Our target is the ribosomal protein bS18-alanine N-acetyltransferase from bacteria, an enzyme that acetylates the amino-terminal alanine of one protein of the small ribosomal subunit. The sequence here may be a single domain of it. Every structure and every outcome I describe is calculated, not measured at the bench.

Here is the target chain: MDFYIKNVSKNDLAEILEIEKVCHARPWDEKAFNVEISKFFSALSFFFAARDKASDRLLGYIIADKIADYAHISNVAVAPEFRKNGIATGLLKQVERQVFAAGLSSLTLEVRENNEAALEMYKKFGYEIKGRRPKFYEDKYDGLIMWKRL

The binder is a minibinder of 74 residues, with two helices followed by two strands. This is the starting sequence: QLTDELLEKYLKSMKKHLEGMSKSEIIEKMKEDLSKESFTLNILDENDNILQIEVSSKEDIDKFREFVKKLEQQ

The site on the target is a mixed surface. One part is a helical stretch running through N34, I37, S38, F40, F41 and S42, with A43 and L44 in the loop just after it. Beside that lies an edge made of I5, K6, N7, V8 and S9, leading into K10 and L13. E30, F48, Q98 and A102 fill in the rim. So there are two exposed aromatic rings, some small polar groups, and charges of both signs.

The starting binder meets this surface with all its parts. From its first helix, Y10, M14 and H17 lie against the target's F41, and L18, in the loop that follows, touches I37 and F41. From the second helix, K29 and D33 hydrogen-bond to S42. From the first strand, T40 touches A43, N42 reaches F40, F41 and A43, and L44 covers N7, F40 and F41. From the second strand, D48 bonds to N7 and I50 sits on F40. We change one residue at a time, always on the best design so far, which I call the baseline. For each mutant, try a guess as soon as you hear the mutation.

The first mutant carries L to Q at position 18, in the binder's loop after helix 1. Predicted affinity falls, and the starting design remains the baseline. The leucine sits against the target's I37 and F41. The glutamine still touches both and adds S38, so contact is not what goes missing. A likely reason is polarity: an amide gains less than a greasy side chain from lying against I37 and F41.

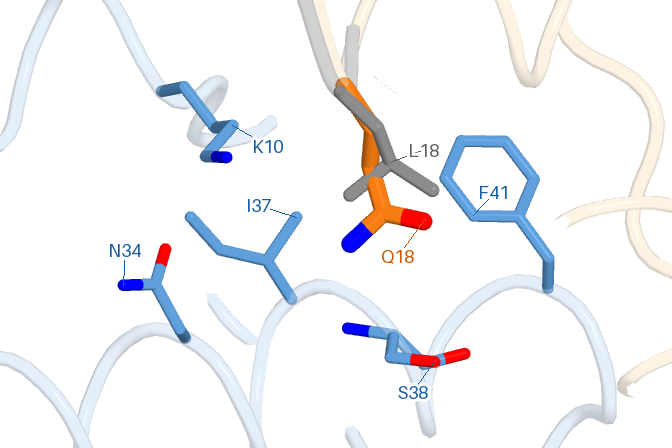
L to Q at position 18 of the binder, with the old side chain in gray, the new one in orange, and the target's K10, N34, I37, S38 and F41 in blue. Here and below, any dashes link polar atoms that lie close in one sampled model; the text follows the consensus of the predictions, so the two can differ.

The next mutant has N to V at position 42, on the binder's first strand. Computed binding goes down sharply, so the baseline stays put. In the baseline, N42 does three things: its side chain hydrogen-bonds to the backbone of the target's F40, it lies against F40, F41 and A43, and its backbone pairs with that of F41. Valine keeps the packing and the backbone pairing. What disappears is the side-chain hydrogen bond, which valine cannot make, and that loss probably accounts for much of the drop.

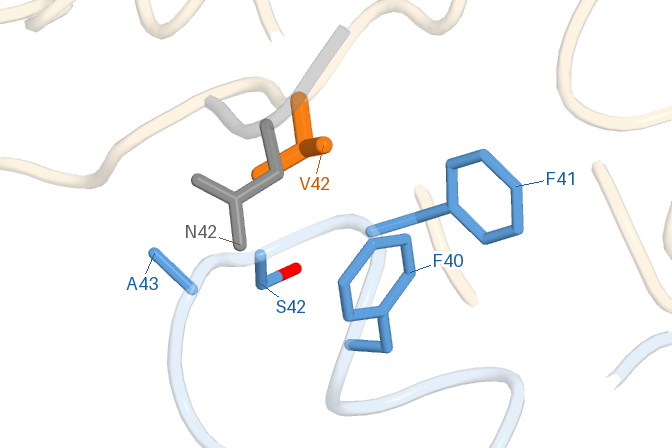
N to V at position 42 of the binder, beside the target's F40, F41, S42 and A43.

Now T to R at position 40, two residues earlier on the same strand. This mutant comes out ahead in the prediction and becomes the new baseline. Threonine only rests against the target's A43. Arginine hydrogen-bonds to the backbone of A102, though it also brings its positive charge close to the target's K66, which should count against it. The likely benefit is size, since a longer side chain can reach target surface that threonine can't. Other contacts shift too: the binder's L18 and K29 now touch S38, and I50 touches F48. They may share in the gain.

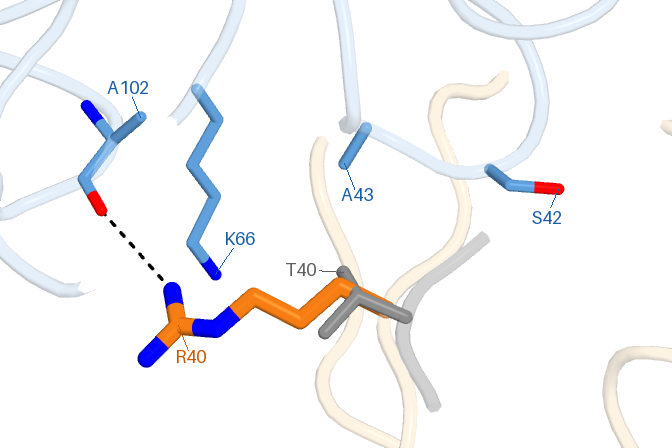
T to R at position 40 of the binder, near the target's S42, A43, K66 and A102.

The following mutant takes that same residue from R to K at position 40. Predicted affinity holds level, and the arginine version is kept. Lysine has the same charge but loses the hydrogen bond to the backbone of A102, and makes only light contact with the target's F41, S42, A43 and A102. The binder's L18 also lets go of S38. With all that gone and no change in the prediction, the A102 bond seems to be worth little by itself. Perhaps a long side chain is enough here.

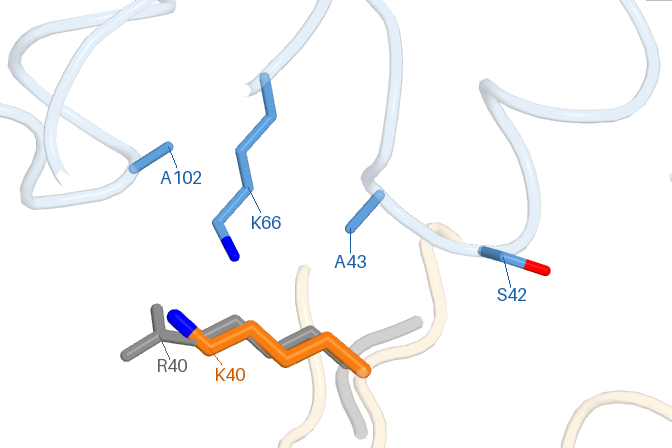
R to K at position 40 of the binder, with the target's S42, A43, K66 and A102.

We move to helix 1 for M to A at position 14. The mutant is predicted to bind much worse, and the baseline is unchanged. M14 lies on the ring of the target's F41, and it has no other partner on the target. Alanine still touches that ring, but with a far smaller side chain. The simplest inference is that the lost greasy surface matters: the same partner is there, but much less of it is covered.

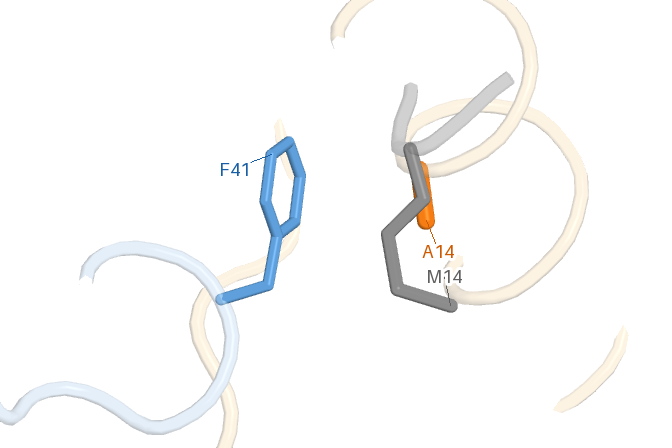
M to A at position 14 of the binder, facing the target's F41.

Back on strand 1, the next mutant has R to F at position 40. Computed binding stays where it was, so arginine remains in the baseline. Phenylalanine gives up the hydrogen bond to A102's backbone and the awkward closeness to K66, and settles against the target's A43 instead. Losing a bond and losing a repulsion may roughly cancel. Either way, this position seems to tolerate side chains of very different character, provided they are large.

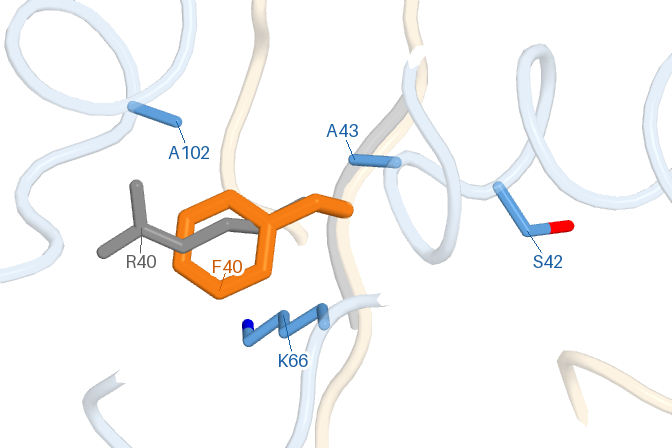
R to F at position 40 of the binder, among the target's S42, A43, K66 and A102.

Next comes E to R at position 19, in the loop after helix 1. The prediction puts this mutant level with the baseline, which is therefore kept. In the baseline, E19 contributes a hydrogen bond from its backbone to the target's K10. Arginine loses that bond but lies against K10 and L13 and forms a salt bridge with E30. The opposite charges of arginine and E30 suit each other, so the flat result suggests that the new contacts only make up for what is lost.

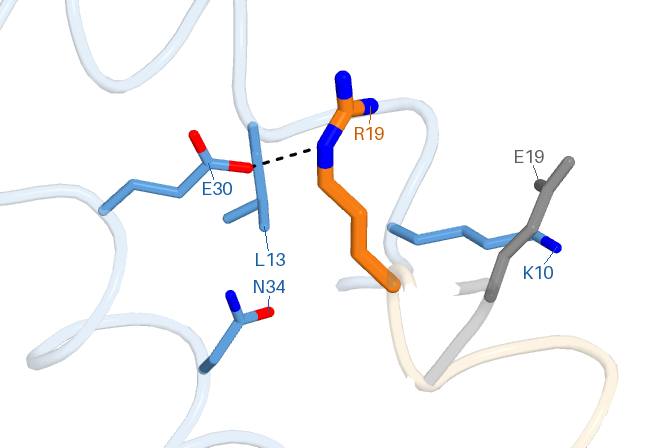
E to R at position 19 of the binder, near the target's K10, L13, E30 and N34, with the old binder laid onto the new pose.

The next mutant carries D to G at position 33, on helix 2. Predicted affinity drops steeply, and the baseline stands. D33 hydrogen-bonds to the target's S42. Glycine has no side chain to do that and is left with the slightest contact to S42. The binder's K29, a neighbor on the same helix, loses its own hydrogen bond to S42 as well. So one mutation costs two polar links to a single target residue, which is a plausible reason for so large a fall.

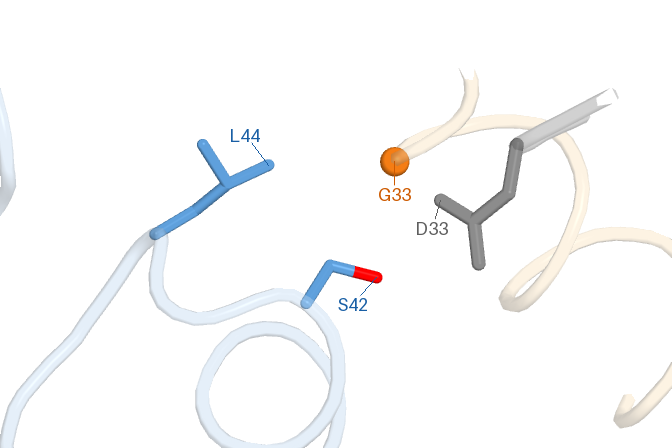
D to G at position 33 of the binder, beside the target's S42 and L44.

We return to the loop for L to F at position 18. This one comes out behind in the prediction, and leucine stays. In the baseline L18 touches the target's I37, S38 and F41. Phenylalanine keeps I37 and S38, picks up N34, and loses F41. Elsewhere, the binder's K29 comes away from S38 and I50 from F48. The ring is greasy enough for this spot, so the trouble is more likely its bulk, which may not fit where leucine does.

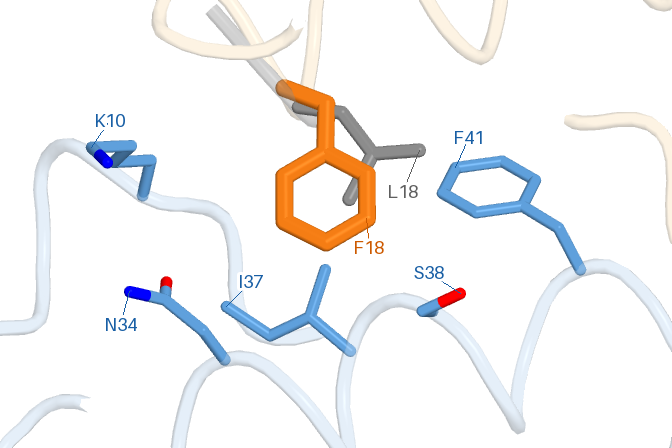
L to F at position 18 of the binder, with the target's K10, N34, I37, S38 and F41.

On strand 1, the next mutant has L to A at position 44. Computed binding goes down by a large margin, and the baseline holds. L44 spans three target residues, N7, F40 and F41. Alanine is too short to cover them: it loses F41 and keeps only a faint touch on N7 and F40. As with the methionine on helix 1, the likely cost is greasy surface taken away from the aromatic rings.

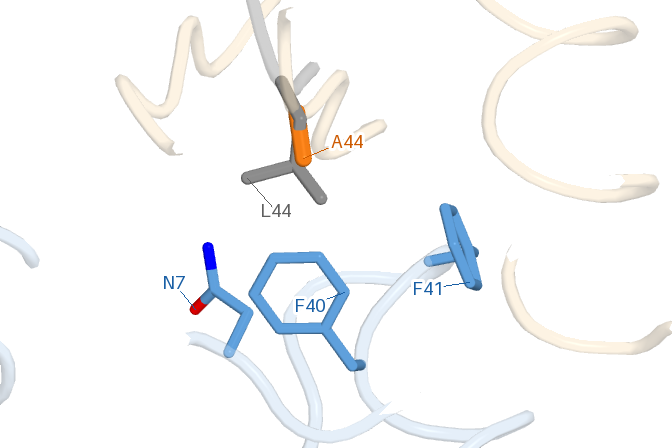
L to A at position 44 of the binder, against the target's N7, F40 and F41.

Now N to D at position 42. This mutant is predicted to bind far worse, so asparagine remains. Aspartate is almost the same size as asparagine but carries a negative charge. The model finds no dependable placement for this mutant on the target, which means there are no new contacts to compare with the old ones. The contacts can't tell us why it fails, but the added charge is the obvious suspect, in a spot where the neutral side chain hydrogen-bonds to the backbone of F40.

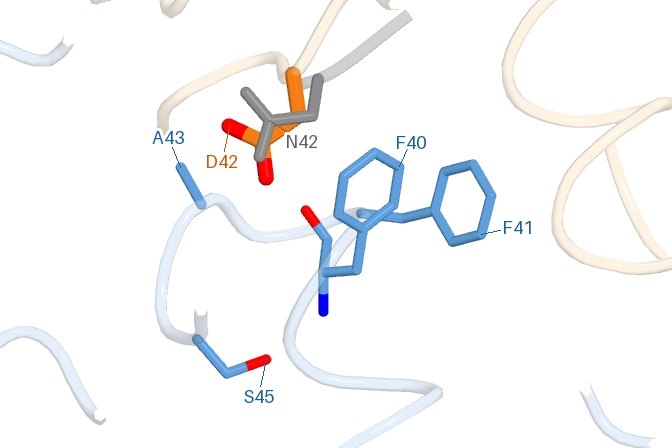
N to D at position 42 of the binder, near the target's F40, F41, A43 and S45.

We cross to strand 2 for D to A at position 48. Predicted affinity decreases sharply, and the baseline is retained. D48 is tied closely to the target's N7: its side chain hydrogen-bonds to both the side chain and the backbone of N7, and its own backbone adds another bond. With alanine, no lasting contact with the target remains at this position, and the binder's I50 also loses its touch on N7. Alanine has no polar group to hold N7, and that probably explains the result.

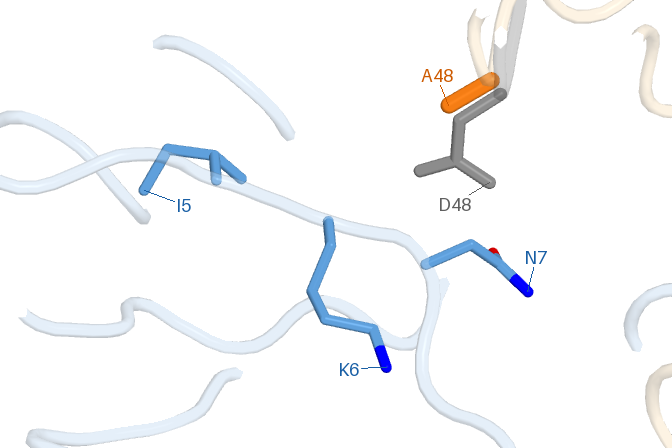
D to A at position 48 of the binder, beside the target's I5, K6 and N7.

The next mutant brings E to K at position 19. Predicted affinity rises, and this becomes the new baseline. Lysine lies against the target's K10, L13 and E30, forms a salt bridge with E30, and its backbone hydrogen-bonds to N34. The old backbone bond to K10 is gone, and the binder's I50 loses F48. Swapping a negative charge for a positive one next to E30 makes sense, but arginine makes that salt bridge too, without a gain. The bond to N34, which arginine lacks, may be part of the difference.

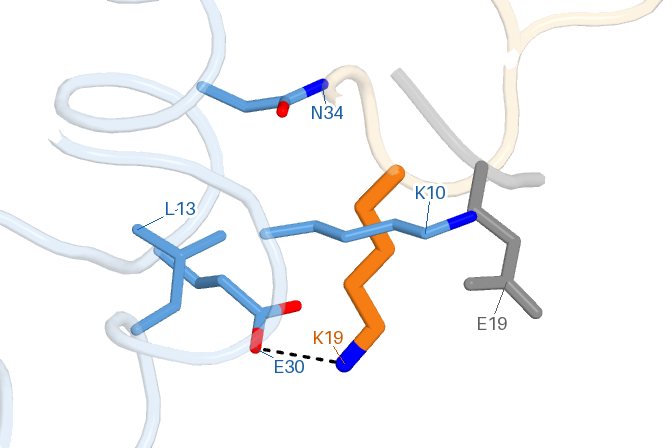
E to K at position 19 of the binder, near the target's K10, L13, E30 and N34, with the old binder laid onto the new pose.

On helix 1 we take H to N at position 17. The mutant comes out behind in the prediction, and histidine stays. H17 touches the target's S9 and F41, and its backbone pairs with that of K10. Asparagine keeps every one of these contacts, so they don't explain the loss. One possibility is that asparagine, smaller and without an aromatic ring, makes a poorer partner for F41.

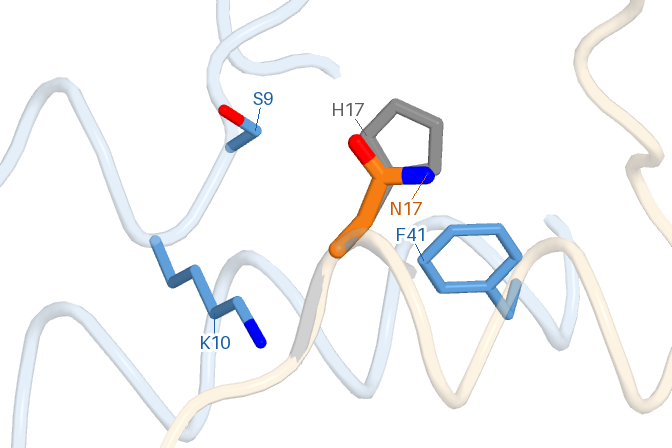
H to N at position 17 of the binder, with the target's S9, K10 and F41.

Strand 2 again, with D to T at position 48. Computed binding falls a long way, and the baseline keeps its aspartate. That aspartate lies against the target's K6 and N7 and holds N7 through both its side chain and its backbone. The threonine mutant has no dependable placement on the target, so its contacts can't be read. Threonine is polar, yet it does no better than a sharp loss, which hints that polarity alone is not enough and that the negative charge matters.

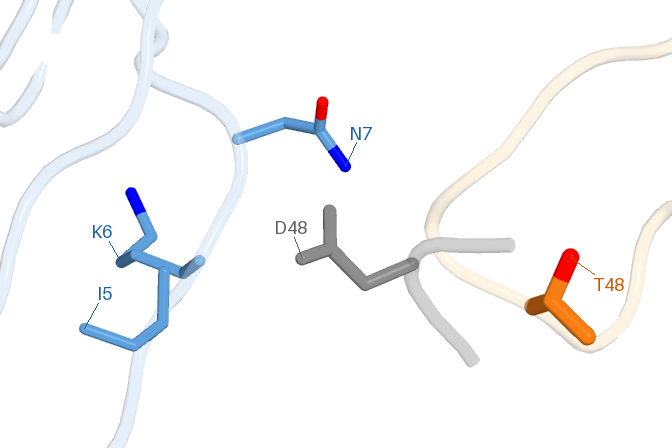
D to T at position 48 of the binder, by the target's I5, K6 and N7, with the mutant laid onto the earlier design's pose.

Next, S to Y at position 13, on helix 1. Predicted affinity falls heavily, and serine is kept. S13 makes only slight contact with the target's F41. Tyrosine might seem a fair partner for an aromatic ring, but the model can't settle this mutant on the target with any certainty. The likeliest reason is size: a small residue sits close to the surface here, and there may be no room for a large one.

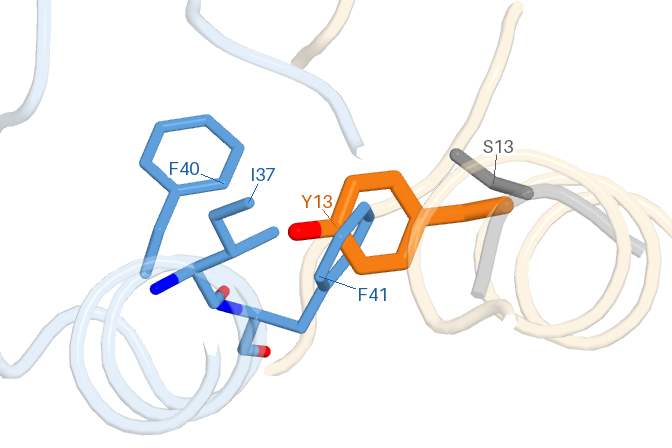
S to Y at position 13 of the binder, near the target's I37, F40 and F41, with the mutant laid onto the earlier design's pose.

The following mutant has L to N at position 41, on strand 1. It is predicted to bind much worse, and the baseline doesn't change. L41 only grazes the target's F41. Asparagine grazes F41 and S42, and the backbone of the binder's K15 even gains a hydrogen bond to K10. Nothing in these contacts accounts for a large loss. Since leucine does so little at the interface, its greasy side chain may matter more within the binder's own fold, but that is a guess.

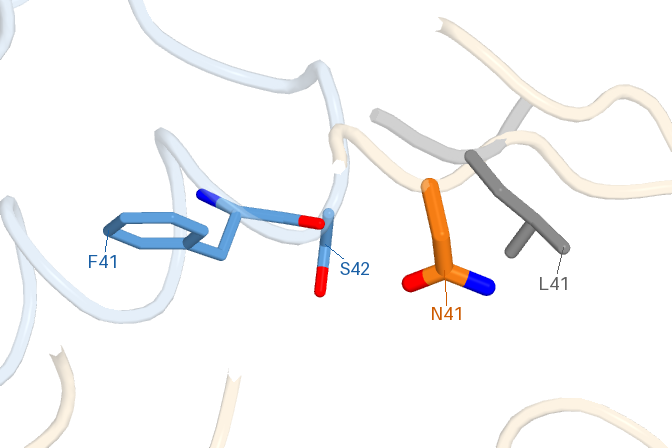
L to N at position 41 of the binder, beside the target's F41 and S42.

Then L to I at position 44, on the same strand. Predicted affinity increases, and this mutant takes over as the baseline. Isoleucine touches exactly what leucine touches: the target's N7, F40 and F41. The two side chains are equally large and equally greasy, so the local contacts don't explain the gain. Elsewhere, K15's backbone now bonds to K10 and the binder's I50 regains F48. These may help, though the K15 bond also appears in the asparagine mutant we have just seen, which does badly.

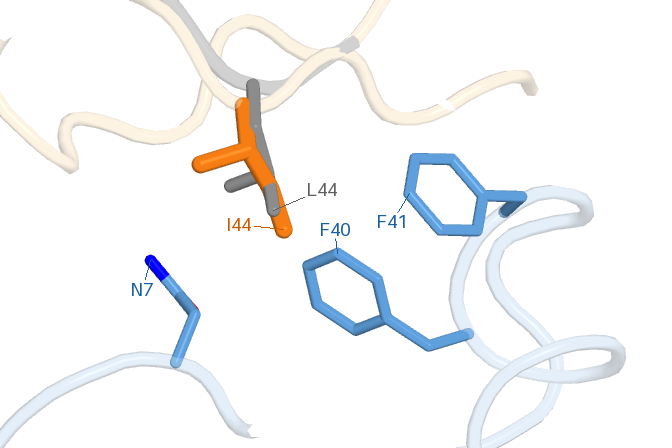
L to I at position 44 of the binder, against the target's N7, F40 and F41.

Now I to H at position 50, on strand 2. Computed binding goes down, and isoleucine stays. I50 sits on the target's N7, F40 and F48. Histidine holds on to F40 and gains a hydrogen bond to Q98, but loses N7 and F48. The new bond evidently does not pay for the change, probably because a polar ring is a weaker match than isoleucine for this greasy spot.

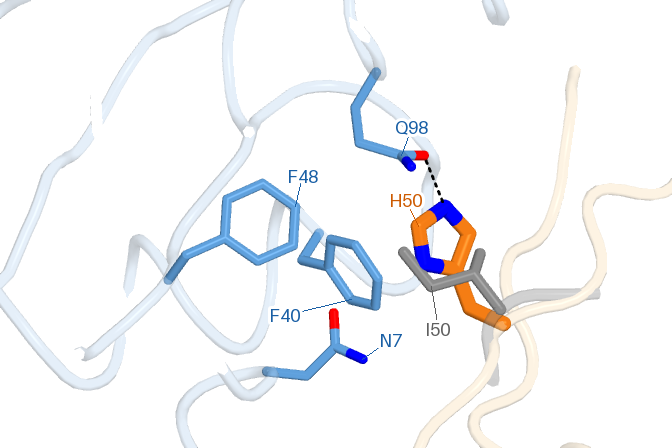
I to H at position 50 of the binder, among the target's N7, F40, F48 and Q98.

That completes the series. The best design is the one with isoleucine at position 44, and it differs from the start by three mutations: T to R at 40, E to K at 19 and L to I at 44. Its predicted affinity is far above that of the starting design. Here is its sequence: QLTDELLEKYLKSMKKHLKGMSKSEIIEKMKEDLSKESFRLNIIDENDNILQIEVSSKEDIDKFREFVKKLEQQ

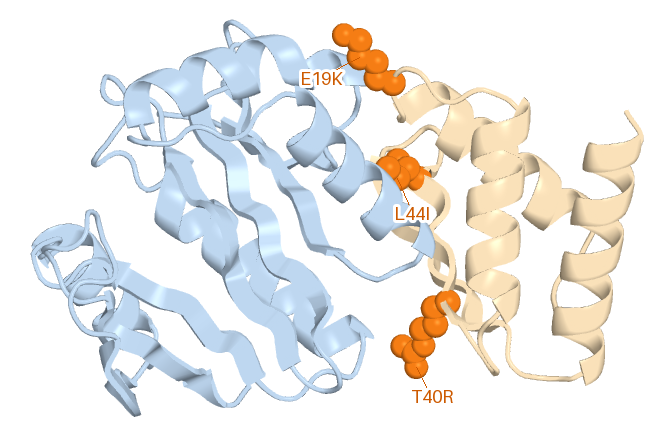
The whole final complex, with the target in pale blue, the binder in pale orange, and the side chains at positions 19, 40 and 44 that differ from the start as orange spheres.

So what does this target want from a binder, as far as the predictions go? Above all, they favor greasy side chains of the right size around F40 and F41. Position 14 wants something as large as methionine. Position 44 wants a full-sized aliphatic residue, with isoleucine ahead of leucine and alanine far behind. Position 18 favors leucine over both polar glutamine and bulkier phenylalanine, and position 50 favors isoleucine over histidine.

Between those greasy contacts, the predictions favor a few exact polar ones. Position 42 wants asparagine, whose side chain holds the backbone of F40; neither valine nor aspartate replaces it. Position 48 wants aspartate, to hold N7; both alanine and threonine cost a great deal. Position 33 also favors aspartate, bonded to S42, although glycine is the only alternative we have seen.

At the rim there is more freedom. Position 19 favors lysine near E30, while arginine merely matches the original glutamate, so positive charge alone is not the whole answer. Position 40 favors arginine over threonine, and lysine and phenylalanine do as well as arginine, which points to size more than to any one bond.

As for what to avoid, the predictions speak against a large side chain at position 13, a polar one at position 41, and asparagine in place of histidine at position 17, though for the last two the contacts don't show why. The broader lesson is to keep the greasy cover over F40 and F41 and the polar holds on F40's backbone, N7 and S42, and to look for improvements around them. Whether any of these designs really binds is still an open question.